Client: The surface my nanobody covers is a strand, the loop leading into it and the neighbouring helices of a bacterial ribosomal protein L7Ae/L30e/S12e/Gadd45 domain-containing protein.

The target, possibly one domain of the full protein, is: MDDIIRLAYKAGKLSIGRTQVMKSINRSKLIIMTYDFSSKEKFVKMFKKLGKSFLIIKKSKFQLGEVLNRDEVGIISINDENFFKLLKRRLEDDMVGCWAGSELSWDSKQ

The starting nanobody is: QVKLQESGGGLVQPGESLTLSCAVSVRGFSRYDLGWYRQAPGKQREMVASINTGGSTEYLDSVKGRFTVSRDNTKNTVKLQMNSLKPEDTAIYYCNAEIRRGGLVIFYWGQGTQVTVSS

Co-folded model of the target and the binder:
Amino acid sequence: MDDIIRLAYKAGKLSIGRTQVMKSINRSKLIIMTYDFSSKEKFVKMFKKLGKSFLIIKKSKFQLGEVLNRDEVGIISINDENFFKLLKRRLEDDMVGCWAGSELSWDSKQ
Amino acid sequence: QVKLQESGGGLVQPGESLTLSCAVSVRGFSRYDLGWYRQAPGKQREMVASINTGGSTEYLDSVKGRFTVSRDNTKNTVKLQMNSLKPEDTAIYYCNAEIRRGGLVIFYWGQGTQVTVSS
């Protein structure tokens, strides 16, 4: 996943932080929020009303910041259909056991 | 892959009714939340009506009492009954299917159907 995020950034297809994400919302294909993003509940409600796909990841703001060579990053947006499809396929591969009726979760909520 | 196809749009007079229908081609249709969104020229897309897997519905305040969403898990369809249409309801209407998988929420979209209420 991190490699896809970095490639989207290098290609100019990634918005980083609240202001950029909201400015680019009409182009957004997938919003990604860290588990510790402080406004997470407010943004989830808004994204559902707008019909925008989103993902909550187990990384902290600090960990996502490290992926992008920045301090803390709580929210990003992938603004390209091809990068979204690549990321979605990677996540589906991680969840292969779940689609066959198995209750395997990639977030390991046991 | 999820495919959605809307139908039933058209041109009507204020106060008239339309029924939108959406055929959803997907495995496990009953696991999806379904909805209708609309986008008028120059505006952001907004949710109009939704129906979850348990049949519970939610509506935009401005359409409550006029619009009714329903689903048929046998035919894999979702419908929007639109009564007492107003010029403000003019928009492209999109069918939508939502699925949650752990921390991932994905929305799948149809191509849209135009509804025009003459002023």

How do they meet?

Consultant: All structures and effects here come from computation and interface scoring, with no experiment behind them. With each chain numbered sequentially, the binder's CDR3 lies along the target strand: G103, V105 and F107 make backbone hydrogen bonds with target I56, F54 and S53, respectively. Binder E98 forms a salt bridge with target K48, while framework Y37 and W109 rest on target G51. This design is the current lead, and each mutant is built from and compared with the lead of the moment.

Client: What does V105Y do?

Consultant: The modelled interface deteriorates. The CDR3 valine packs against target F54 and shares a backbone hydrogen bond with it, whereas the tyrosine mutant has no reliable pose. A compact, beta-branched side chain plausibly suits this strand pairing better.

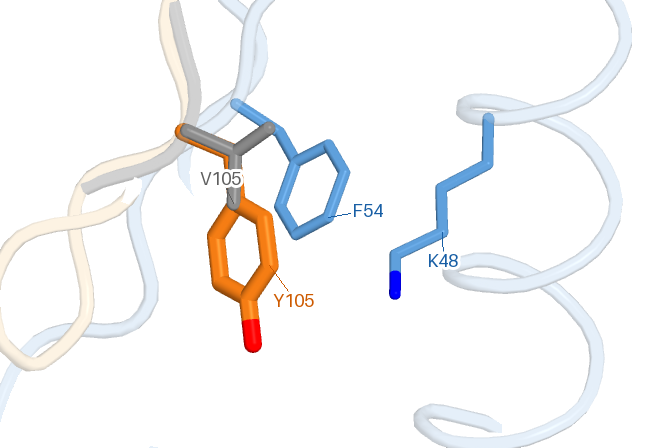
V105Y beside target K48 and F54, with the old side chain gray, the new one orange and target residues blue. Throughout, dashed lines are the polar contacts of just the one model drawn; the text follows the consensus of the predictions, so the two can differ.

Client: And R101N with I106L, both in CDR3?

Consultant: The score is essentially unchanged. Asparagine keeps the arginine's contact with target M95 and adds W99; leucine keeps the isoleucine's contact with target K88 and adds F84. The extra touches bring no net gain, so neither swap is kept.

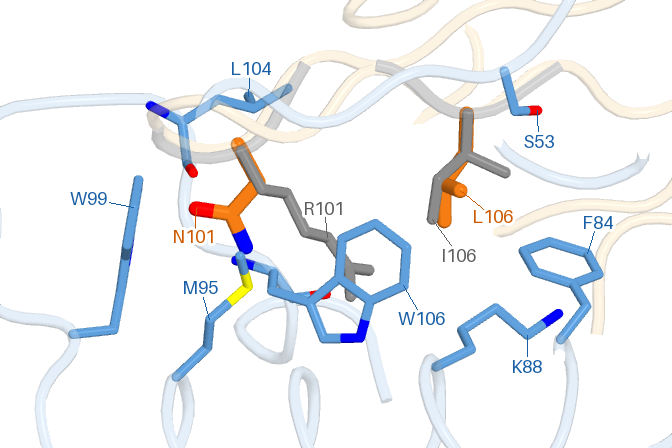
R101N and I106L with target residues including F84, K88, M95 and W99.

Client: How about R101P with F107Y?

Consultant: That mutant is far inferior by the score. Originally R101 lies against target M95, and F107 against target K48, G51, K52 and S53; afterwards the pose is too uncertain to read. Proline may constrain the loop, or tyrosine's hydroxyl may crowd the target, but the two cannot be separated.

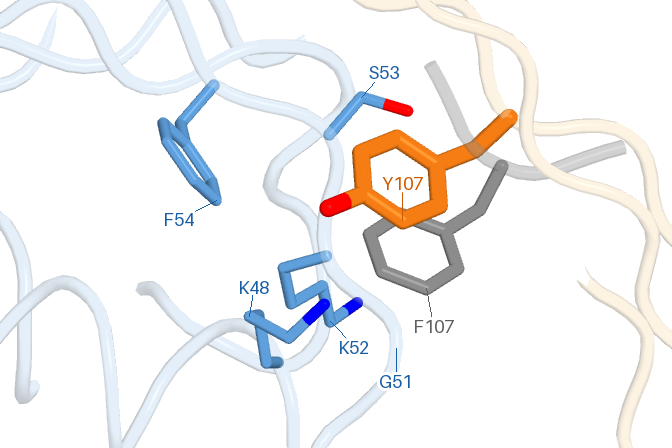
F107Y, laid onto the earlier design's pose, near target K48 and G51 to F54.

Client: What happens with Y108T?

Consultant: The modelled interface holds level. This CDR3 tyrosine only grazes target K88, and threonine has no steady contact. The pose shifts and binder I106 picks up target F84. The ring seems dispensable, but the lead stays.

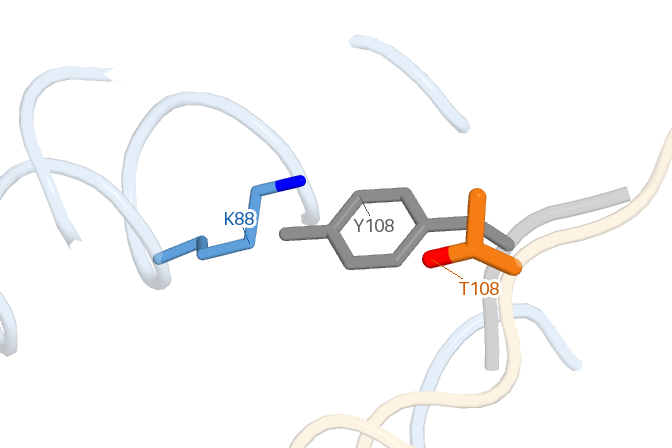
Y108T near target K88.

Client: And E98Q?

Consultant: The modelled interface improves, and this becomes the current lead. Glutamate's salt bridge with target K48 gives way to a faint touch from neutral glutamine, and the pose shifts. The contacts do not explain the gain, though they show that a salt bridge is not automatically worth keeping.

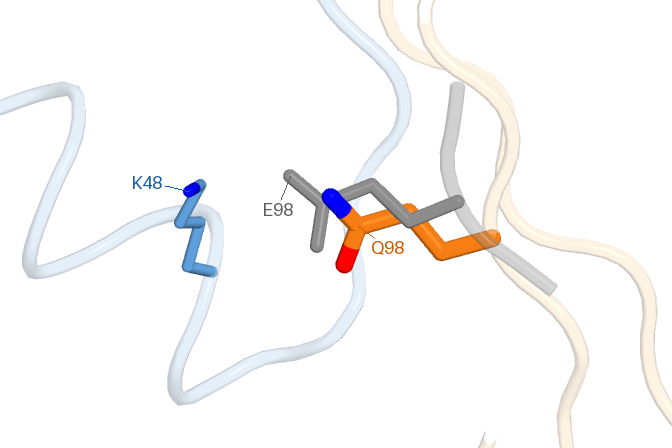
E98Q beside target K48.

Client: What about I106L alone?

Consultant: It makes no real difference to the score and is not kept. Leucine again adds target F84 to the K88 contact. Either aliphatic shape can apparently lie along the hydrocarbon part of that lysine.

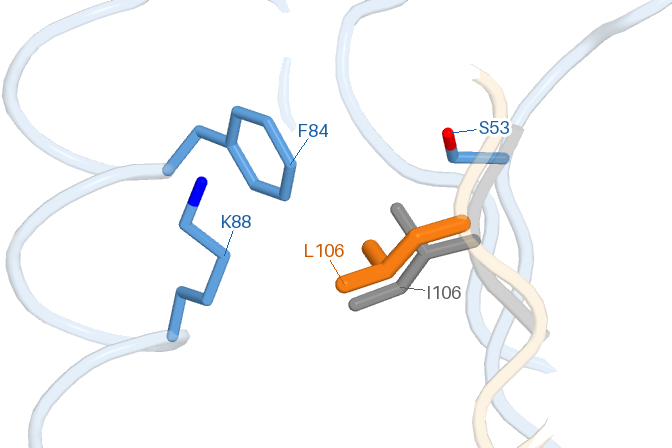
I106L with target S53, F84 and K88.

Client: Does T57Q in CDR2 matter?

Consultant: The modelled interface is about the same. Neither threonine nor the longer glutamine holds a steady contact with the target, so the lead stands.

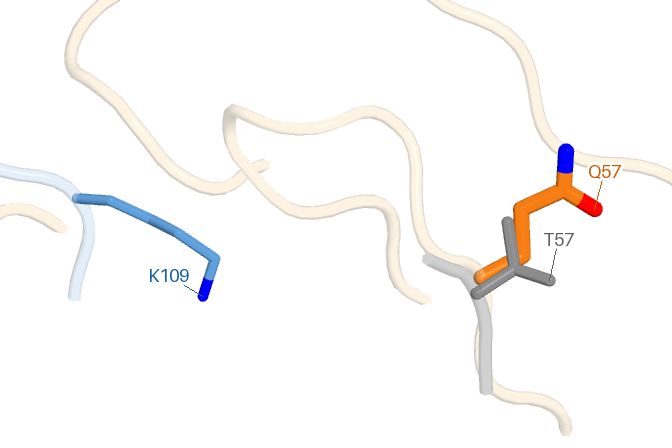
T57Q with target K109.

Client: How does L104G with F107V fare?

Consultant: It is inferior by the score. Binder L104 packs against target L55, while glycine merely brushes target F54, L55, W99 and L104. Valine at 107 retains target G51 and the backbone bond to S53, but loses the ring's packing on K48, K52 and S53. The pose shifts. Lost side-chain packing is a likely cause, though neither swap is isolated.

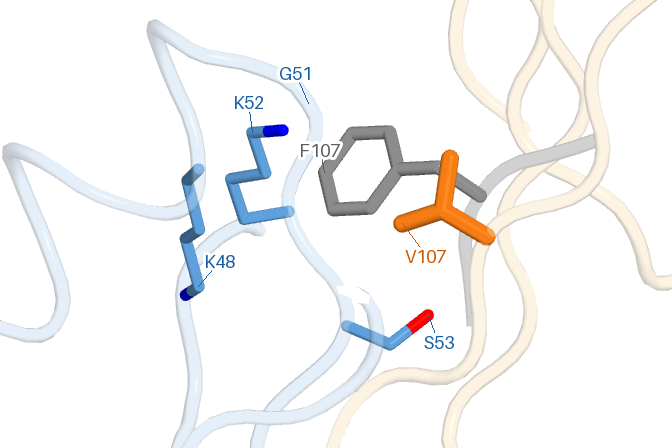
F107V against target K48, G51, K52 and S53.

Client: And R100F with I106L?

Consultant: The modelled interface deteriorates. CDR3 R100 sits near the like charge of target K48; phenylalanine instead meets target K109, while position 106 stays on target K88. In the shifted pose, binder L104 gains target M95 and binder Y108 hydrogen bonds to target E92. Since I106L alone is neutral, suspicion falls on R100F, although these contacts do not explain the loss.

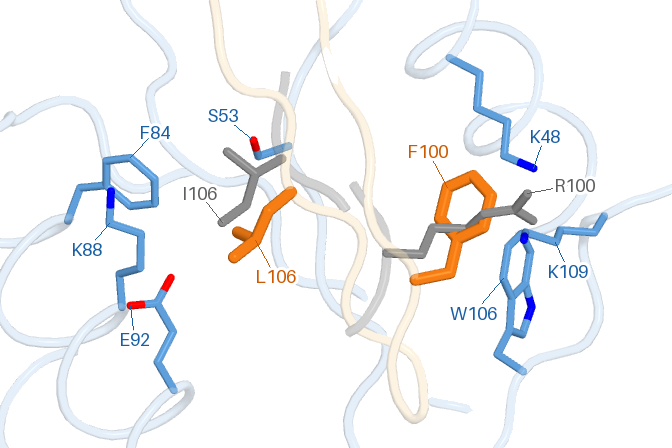
R100F and I106L with target residues including K48, K88, E92 and K109.

Client: What comes of G103Y?

Consultant: The score hardly moves. Tyrosine preserves glycine's backbone bond with target I56 and adds packing on target I56 and L104, while binder W109 gains a hydrogen bond to the target's G51 backbone. There seems to be room for a ring but no reward, and glycine stays.

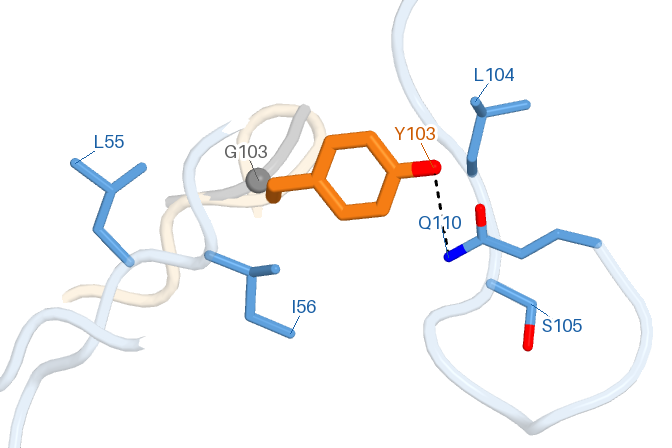
G103Y near target L55, I56, L104, S105 and Q110.

Client: What about F107H?

Consultant: The modelled interface improves greatly, making this the current lead. Histidine keeps target G51, K52 and the backbone bond to S53, giving up phenylalanine's packing on K48 and S53. Elsewhere, binder R45 hydrogen bonds to the target's L50 backbone, binder M47 pairs backbones with target K49, and binder E58 forms a salt bridge with target K48. The smaller, more polar ring may let the framework and CDR2 settle against this helix end.

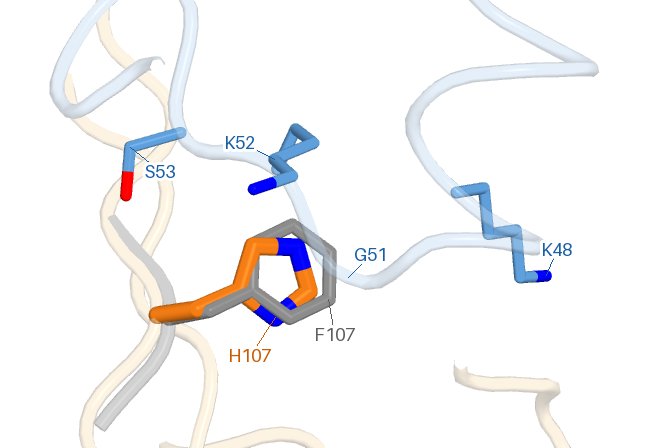
F107H beside target K48, G51, K52 and S53.

Client: And V105T?

Consultant: By the score, it is inferior. Threonine keeps both the backbone bond and the packing with target F54, though the pose shifts. It has nearly valine's shape with a hydroxyl replacing a methyl, which suggests that this spot against an aromatic ring prefers a nonpolar surface.

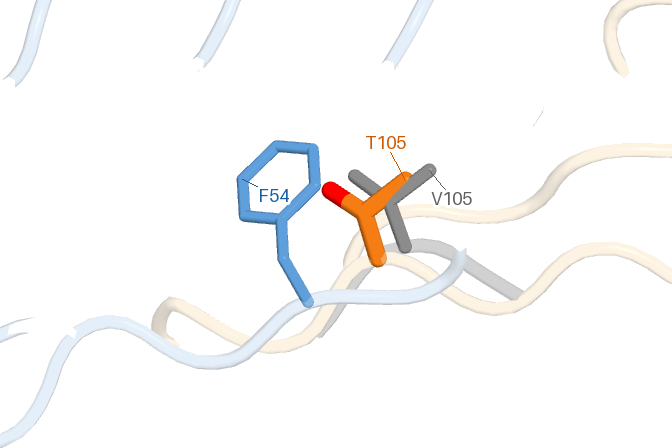
V105T against target F54.

Client: How does R101E with V105A do?

Consultant: The modelled interface deteriorates sharply. Glutamate retains target M95 and adds W106, alanine retains both kinds of contact with target F54, and binder I106 gains target F84 as the pose shifts. Alanine may cover too little of F54, or the charge reversal may hurt; the pair leaves that open.

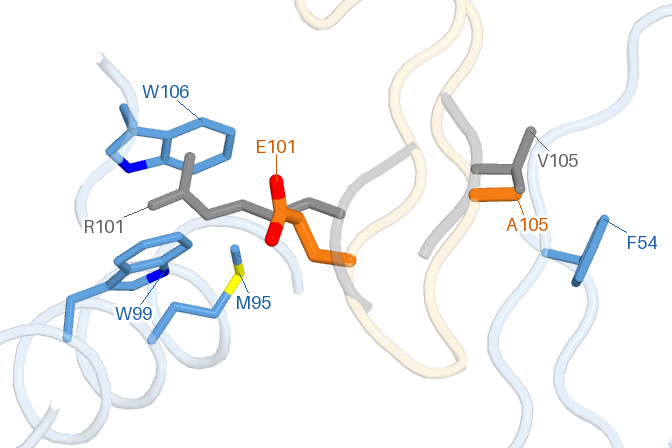
V105A and R101E with target F54, M95, W99 and W106.

Client: What does E58T in CDR2 do?

Consultant: This mutant is inferior by the score. The salt bridge with target K48 disappears, threonine finds no steady contact, and binder R100 is again close to that lysine. The glutamate probably helps by offsetting positive charge here.

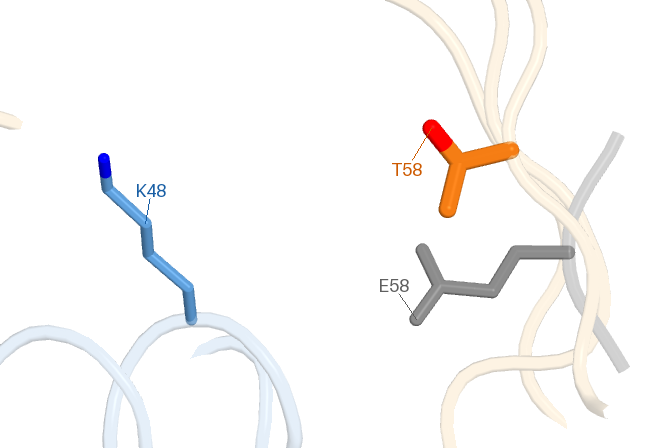
E58T near target K48.

Client: And G103H with V105W?

Consultant: There is a large deterioration in the modelled interface. Both backbone bonds survive; histidine adds packing on target I56, W99 and W106, and tryptophan spreads from target F54 to K48 and I56. However, binder M47 loses its bond with target K49, E58 its salt bridge, and binder L104 its packing on target L91. Bulk at 105 may pry these apart, consistent with V105Y, but G103H could contribute.

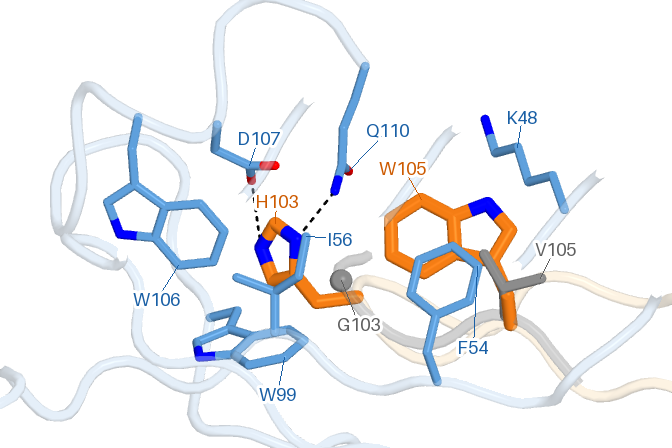
G103H and V105W with target residues including K48, F54, I56, W99 and W106.

Client: What about R101N by itself?

Consultant: The modelled interface is effectively unchanged. Arginine's contact with target M95 is traded for asparagine's with target W106, so the positive charge appears unnecessary. The lead stays.

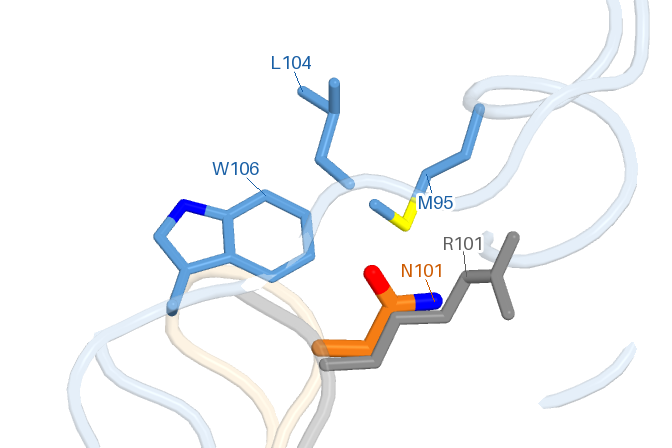
R101N near target M95, L104 and W106.

Client: And D33E with R101N?

Consultant: That mutant is superior by the score and becomes the current lead. In CDR1, aspartate has no steady contact, but glutamate, one methylene longer, forms a salt bridge with target K48. Asparagine only skims target M95, C98 and S102, where arginine packs on M95. With R101N neutral alone, D33E is the likely source of the gain.

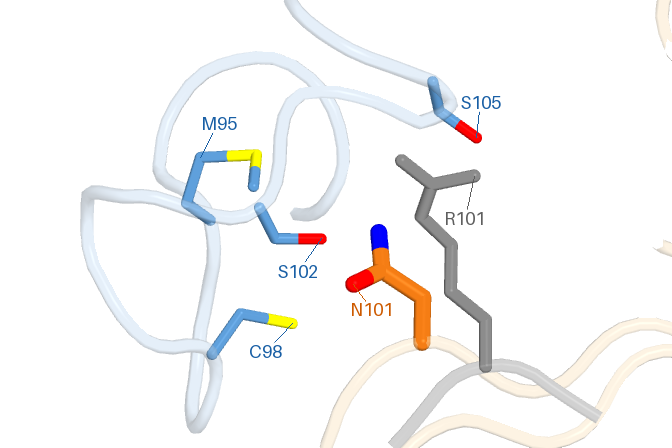
R101N near target M95, C98, S102 and S105.

Client: Which design comes out best overall?

Consultant: That one, carrying D33E, E98Q, R101N and F107H. Its predicted interface is confident and far superior to the start by the score.

Its sequence is: QVKLQESGGGLVQPGESLTLSCAVSVRGFSRYELGWYRQAPGKQREMVASINTGGSTEYLDSVKGRFTVSRDNTKNTVKLQMNSLKPEDTAIYYCNAQIRNGGLVIHYWGQGTQVTVSS

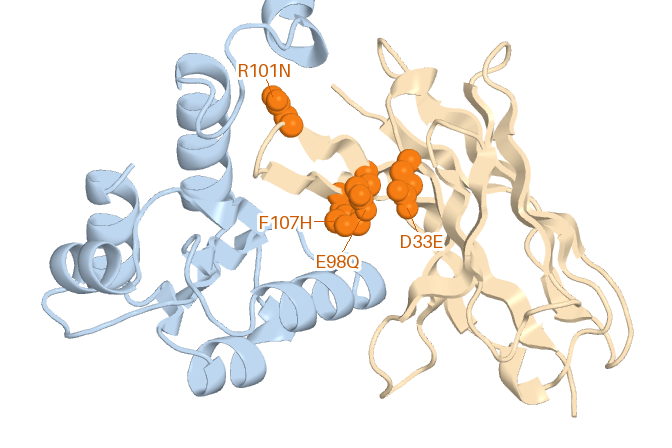
The whole final complex, with the target pale blue, the binder pale orange and side chains that differ from the start as orange spheres.

Client: So what does this target want from a binder?

Consultant: The predictions favor a CDR3 that pairs with the target backbone at S53, F54 and I56. Binder position 105 does best with compact, nonpolar valine against target F54, and leucine at 104 supplies packing on target L55 and L91. At 107, histidine is favored against target G51 and K52, with framework Y37, M47 and W109 covering the stretch from target K48 to G51.

They also favor acidic partners for target K48, placed with care: glutamate at binder 33 and 58, but neutral glutamine at 98. Positions 57, 103, 106 and 108 tolerate the single swaps tried, and 101 accepts asparagine. They argue against a polar or bulky side chain at 105, against losing the acid at 58, and against shrinking 104 and 107 together. Extra contacts are no reason to keep a swap, especially when they come at the expense of those around target K48 and K49.